Side-chain swaps in a minibinder against a DUF86 protein

The target is a bacterial DUF86 domain-containing protein. Its site is a helical surface with flanking loops, offering arginines, exposed backbone and aromatic rings to a 74-residue minibinder. All structures and binding effects here are computed, not measured.

Target sequence: MSRSDAEVLEDIAAAITSIRSHLQHGPISVEIVMDAVAMRLLEIGEAVKALDAETTNTEPEIRWRAIAGMRDFLAHHYFATNPEVVQAVIDQDLQPLADAVERMRARLRGPEDGA

Starting binder: SLEKRFSEIAGKFYNKLDDVDEETAEKSDARMKELLDTTSASFENPEVSAEEIRAELDEMEAFKDEFLAIVASQ

The predicted pose of the binder on its target:
């Protein structure tokens, strides 16, 4: 069996945190920042592909297919020549995804069965 | 640039992939991946001319436009 959805969601949350940390060093117009952010977005795209559909279906407003597809169009040198695509994902998708991930993580832990 | 055009075509396609049913999304994604792989390989091949890459981008764009027409018909 592959990694659990809980493990995958934790990796997504960590990648989002890393993106926010990278952006504290400058805008994506700075090449080093762009490279770091793009790598984290590739990781998120791969991780989203690993989630069960049952899990992603609980957050239907998230553009799951678009996020999963980021890996395919970021895989080569494309982010270095088109920062507008990366900036749009940061501006429009990152916070909704972060919020959805936290809800999904909470649901997988159960309604506080330990509390 | 040709790389910028490549990214724009792919981005417009993937931005709408959630707007169709699963069967359409799977088939369209598979086809776009084929086109992306071909064009990406061409960018890395010094024997492929800019005119040849532009023709590949024209094909990618035509497919992207066909897909967006399906989305609009939903």
């Amino acid at each position: 069996m592959s990694r659990s959805d809980a493990e995958v969601l934790e990796d997504i949350a960590a990648a989002i945190t890393s993106i926010r940390s990278h952006l504290q060093h400058g805008p994506i117009s700075v090449e080093i920042v762009m490279d770091a952010v793009a790598m984290r977005l590739l990781e998120i795209g791969e991780a989203v592909k690993a989630l069960d559909a049952e899990t992603t279906n609980t957050e239907p407003e998230i553009r799951w297919r678009a996020i999963a597809g980021m890996r395919d169009f970021l895989a080569h040198h494309y982010f270095a020549t088109n920062p507008e695509v990366v900036q749009a994902v940061i501006d429009q998708d990152l916070q909704p995804l972060a919020d959805a991930v936290e809800r999904m993580r909470a649901r997988l832990r159960g309604p506080e069965d330990g509390a | 640039s040709l790389e910028k055009r490549f990214s724009e075509i792919a981005g417009k396609f993937y931005n709408k992939l959630d707007d169709v049913d699963e069967e359409t999304a799977e088939k369209s994604d598979a086809r776009m991946k084929e086109l992306l792989d071909t064009t990406s390989a061409s960018f890395e091949n010094p024997e492929v001319s800019a005119e040849e890459i532009r023709a590949e981008l024209d094909e990618m764009e035509a497919f992207k436009d066909e897909f967006l027409a399906i989305v609009a018909s939903q």

At the start, the binder's first helix lies across target F73 and N82, the following loop meets target R63 through A66, and the second helix runs past target R65, D72 and H76. Each round alters the working design, the best one so far.

Round 1 is A25W, at a second-helix alanine resting against target R65. Relative to the start, the swap makes the predicted interaction stronger, and it is kept. W25 also lies against R65, and binder E3 gains a contact with target Y78. The broad indole probably supports the arginine better than a methyl group can.

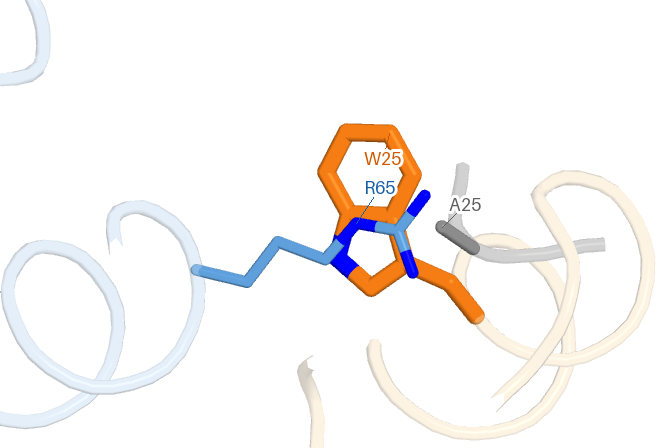
A25W beside target R65, with the old side chain gray, the new one orange and target residues blue. The close-ups each come from a single predicted structure, whose polar contacts are dashed; a bond that most other predictions lack is treated as absent in the text.

Round 2, Y14E, replaces a first-helix ring lying over target G69 and F73. If tested, it should come out far behind the working design. No reliable binding arrangement emerges, plausibly because a carboxylate makes a poor cover for this nonpolar patch.

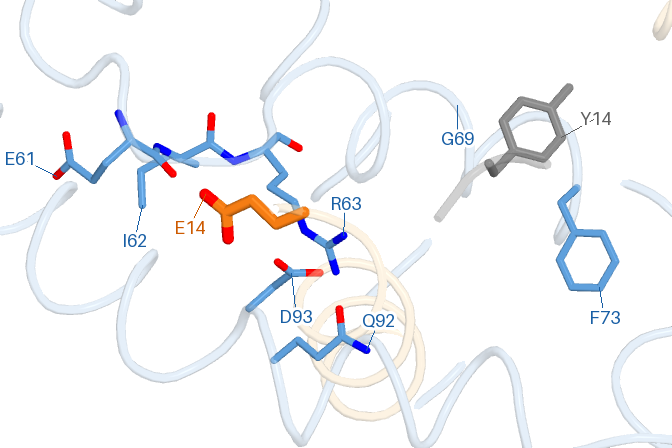
Y14E overlaid on the earlier pose, near target R63, G69 and F73.

Round 3 is S40M, at a second-helix serine that touches and hydrogen-bonds to target H76. Against the working design, the variant is predicted to bind more weakly. Methionine keeps the contact but loses the bond, which its extra bulk apparently cannot repay.

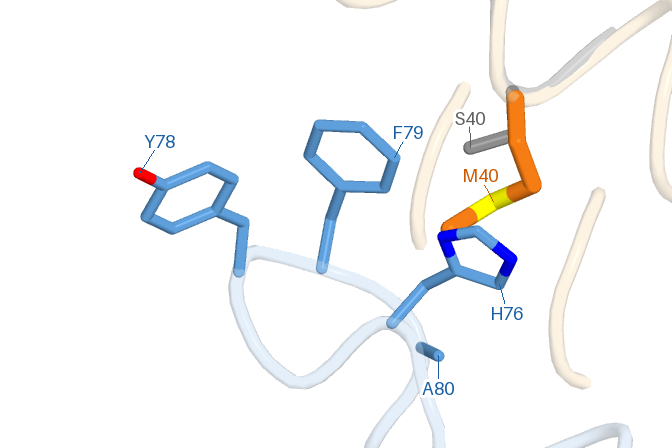
S40M with target H76, Y78, F79 and A80.

Round 4, E22W, changes a second-helix glutamate that only grazes target R65. The variant is modelled as a much worse binder, with no dependable placement. So faint a contact does not explain this, though losing negative charge near the arginine may matter.

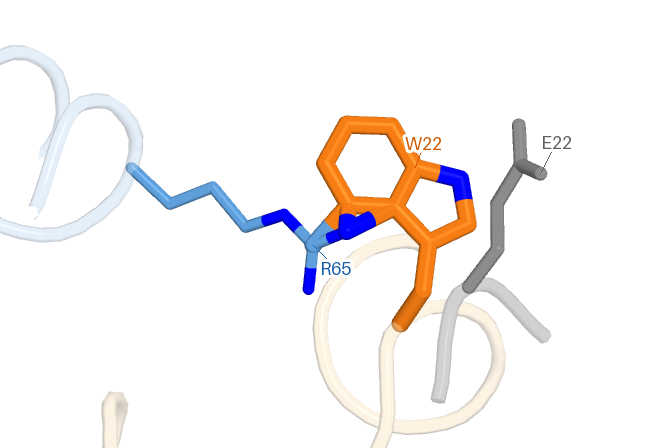
E22W beside target R65.

Round 5 is L17Q. This first-helix leucine leans on target R65 and hydrogen-bonds to it through its own backbone. The model suggests the swap leaves affinity far lower, and the complex becomes uncertain. Glutamine has the same backbone, so the loss likely lies in leucine's nonpolar packing.

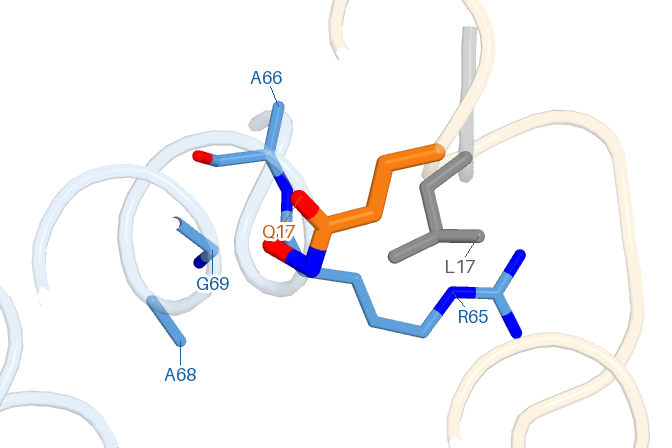
L17Q with target R65, A66, A68 and G69.

Round 6 is D18N. The loop aspartate sits against target R63 and R65 and hydrogen-bonds to the backbone of W64, R65 and A66. The swap makes the computed interaction weaker. Asparagine retains all of this except the W64 bond. Aspartate probably caps the start of that target helix, where exposed backbone NH groups favor a charged acceptor.

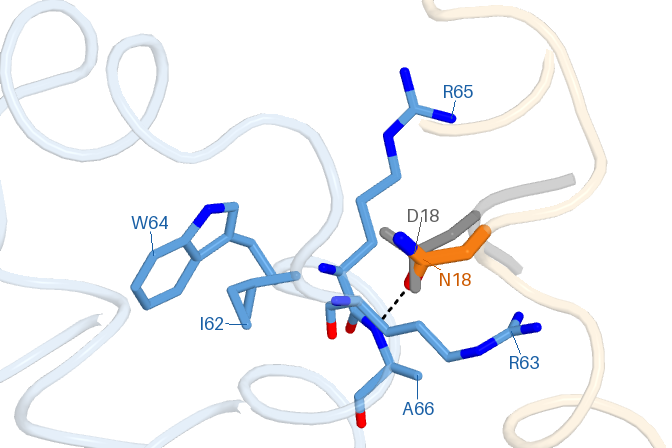
D18N with target I62 through A66.

Round 7 is E8T/Y14F, in the first helix, where E8 skims target N82 and Y14 covers target G69 and F73. The pair is expected to come out ahead of the working design, and both swaps carry forward. T8 hydrogen-bonds to N82, while F14 keeps the ring's contacts. The hydroxyl seems dispensable, but either swap could supply the gain.

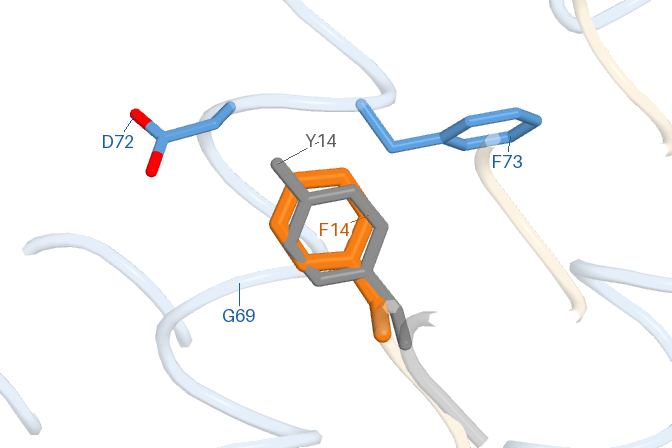
Y14F with target G69, D72 and F73.

Round 8, D18T, returns to the aspartate holding the target backbone at W64 through A66. Compared with the working design, predicted binding is much weaker, and no convincing pose forms. Threonine is neutral and branched, and likely cannot reproduce the carboxylate's bonds.

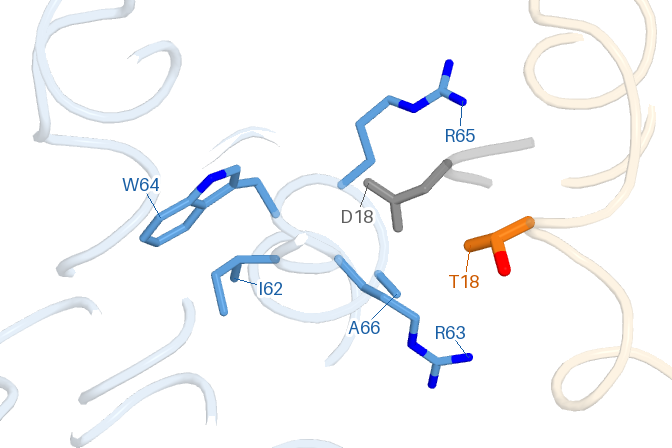
D18T with target I62 through A66.

Round 9, W25E, replaces the indole against target R65. The variant is computed to be a far worse binder and finds no clear placement. Although its charge complements arginine, this position appears to need nonpolar surface more.

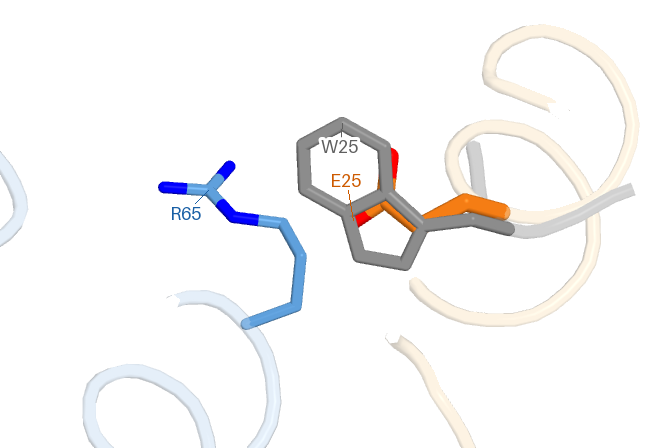
W25E beside target R65.

Round 10 is D18W/V20Q, both in the loop. D18 grips the start of the target helix, and the backbone of V20 hydrogen-bonds to target R65. The model puts affinity far lower than before, without a trustworthy complex. Losing the aspartate could suffice, and the effect of V20Q is not separable.

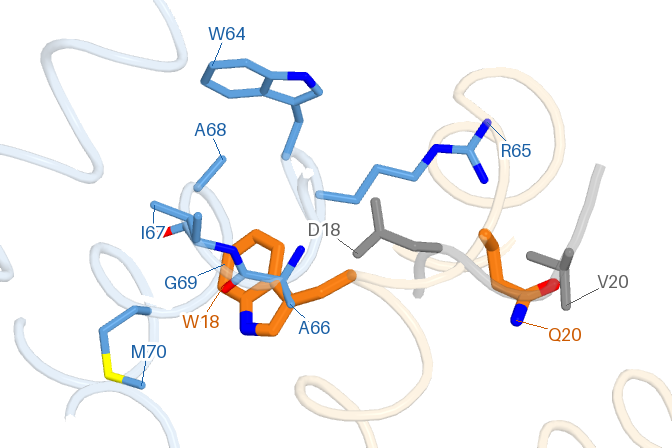
D18W/V20Q overlaid on the earlier pose, with target W64 through M70.

Round 11, F14L/W25E, exchanges the ring over target G69 and F73 and the ring against target R65. The swaps make the predicted interaction much weaker and leave the pose unresolved. W25E did that alone, so little can be inferred about leucine at binder position 14.

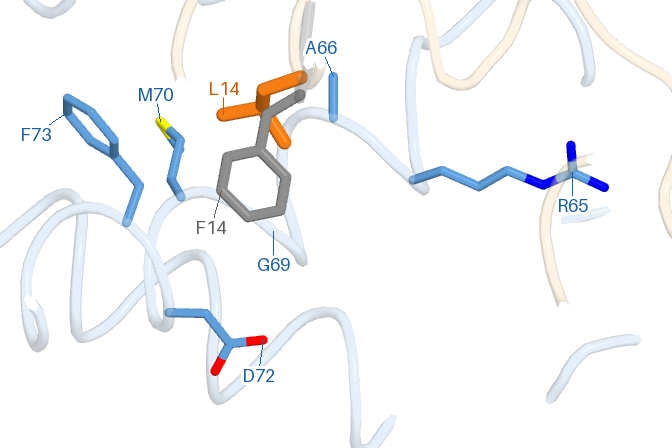
F14L with target residues including G69, M70 and F73.

Round 12 is S7V/D18Y. First-helix S7 touches target F73 and N82 and hydrogen-bonds to T81, while binder D18 holds the target backbone. If tested, the variant should fall far behind the working design. Its placement is uncertain. Tyrosine probably cannot serve as the helix cap, which obscures any effect of valine.

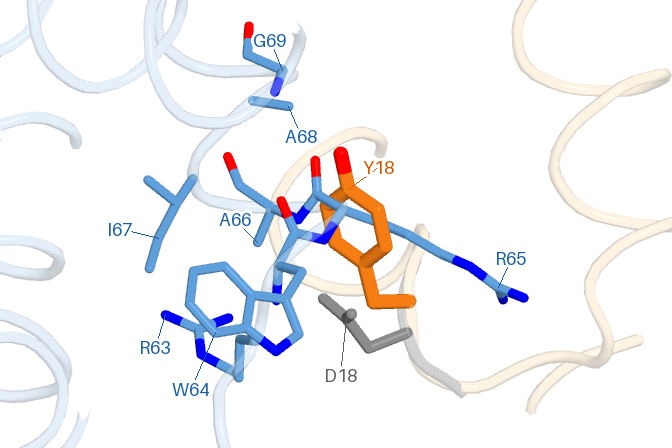
D18Y overlaid on the earlier pose, with target R63 through G69.

Round 13, D18L/E44Y, changes the same aspartate and a second-helix glutamate hydrogen-bonded to target Y78. The variant is predicted to bind far more weakly, with no settled arrangement. Leucine's side chain cannot accept hydrogen bonds, a likely cause, though E44Y may contribute.

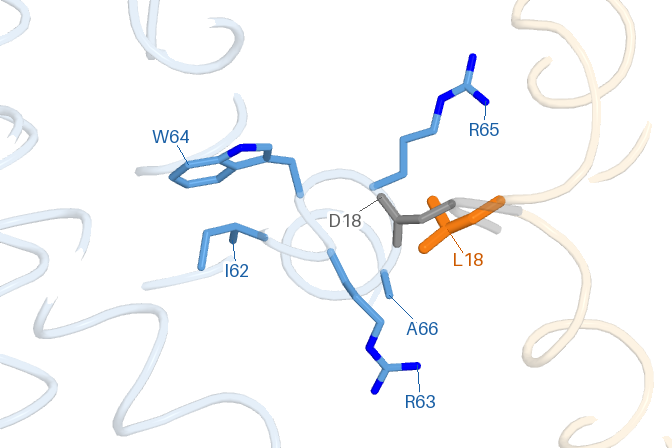
D18L with target I62 through A66.

Round 14 is N15Q/D21Q. First-helix N15 bonds to target R63 through both backbone and side chain, and loop D21 brushes target R65. The variant is modelled as about as good a binder as the working design, which stays unchanged. Q15 keeps only the backbone bond and Q21 remains peripheral, suggesting that neither original side chain is essential.

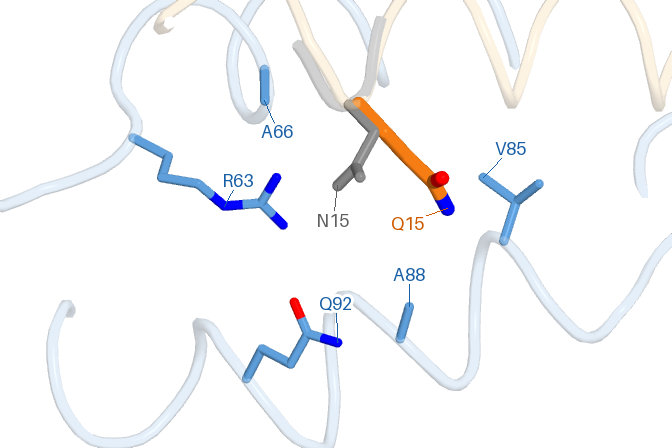
N15Q with target residues including R63, A66 and Q92.

Round 15, W25Q, puts a neutral amide in place of the ring on target R65. The model suggests this leaves affinity much lower, and it offers no reliable pose. Glutamine fares like glutamate, so the trouble is probably lost nonpolar packing more than charge.

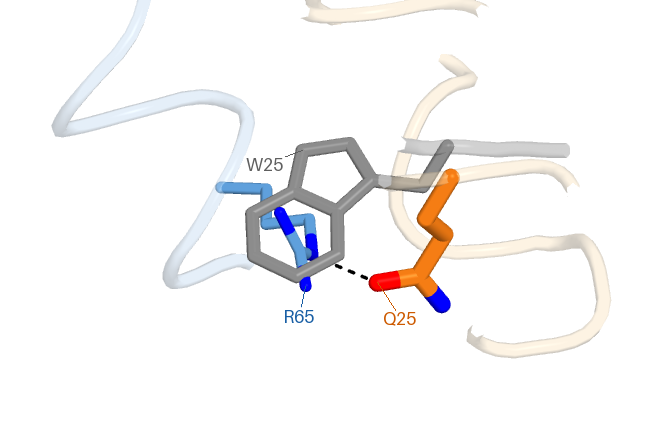
W25Q beside target R65.

Round 16 is E3D/S7Y. In the first helix, E3 rests on target Y78, and S7 meets target F73, T81 and N82. Together the swaps make the computed interaction far weaker. D3 leaves Y78 and hardly reaches T81 and N82. Y7 adds target H77 and bonds to the Y78 backbone instead of T81. Elsewhere, binder F6 loses target H76, T8 its bond to N82, and N15 its backbone bond to R63. The tyrosine may wedge the helix out of position, though the shortened acid could share the blame.

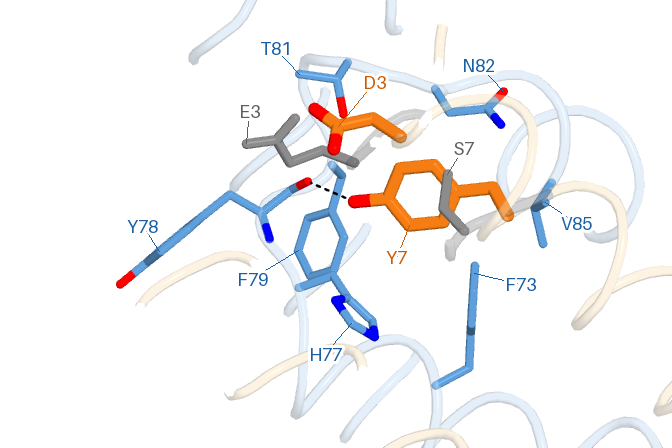
E3D/S7Y with target residues including F73, H77, Y78, T81 and N82.

Round 17, D18G/E44R, removes the side chain bonded to target W64 through A66 and reverses the charge beside target Y78. The variant is expected to come out far behind the working design, and no credible complex emerges. Glycine offers no capping group and may loosen the loop, while the share due to E44R is unknown.

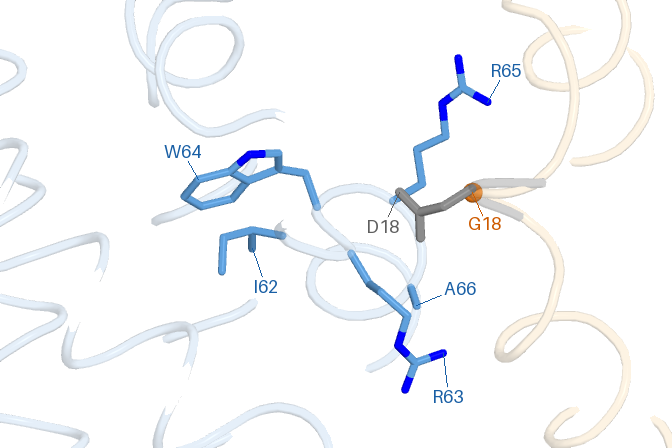
D18G overlaid on the earlier pose, with target I62 through A66.

Round 18 is G11F, at a first-helix glycine that scarcely reaches target F73 and V85. Against the working design, the variant is predicted to bind much more tightly, and it is kept. F11 nestles against target M70, V85 and V89, apparently filling a hydrophobic space that glycine left empty. The pose shifts: binder K4 gains target N82, binder F6 trades target H76 and Y78 for F73 and H77, and binder S7 leaves F73.

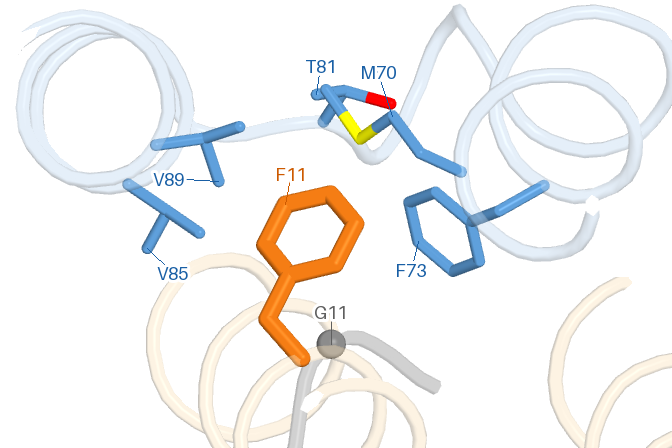
G11F with target M70, F73, T81, V85 and V89.

The best design overall is E8T/G11F/Y14F/A25W, with a confidently modelled interface and far better predicted binding than the start.

Final binder: SLEKRFSTIAFKFFNKLDDVDEETWEKSDARMKELLDTTSASFENPEVSAEEIRAELDEMEAFKDEFLAIVASQ

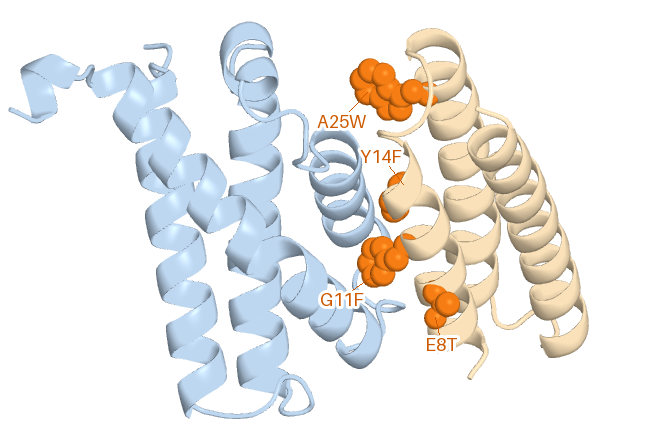
The final complex, with the target pale blue, the binder pale orange and side chains changed from the start as orange spheres.

The predictions favor a binder that covers this target's nonpolar surface with aromatic rings: F11 on target M70, V85 and V89, F14 over target G69 and F73, and W25 joining binder L17 against target R65. They also favor aspartate at binder position 18, bonded to the target backbone at W64 through A66, where even asparagine falls short. Small hydrogen-bonding residues appear to suit binder positions 7 and 40. In the final pose, S7 bonds to the backbone of target A80 and N82, and S40 to target H77.

On the binder, the predictions argue against replacing D18, and against glutamate at 14, glutamine at 17, or either at 25. Added bulk is disfavored at 22 and 40, and possibly at 7. It is favored where a small residue faces target surface it can cover without giving up a side-chain hydrogen bond of its own.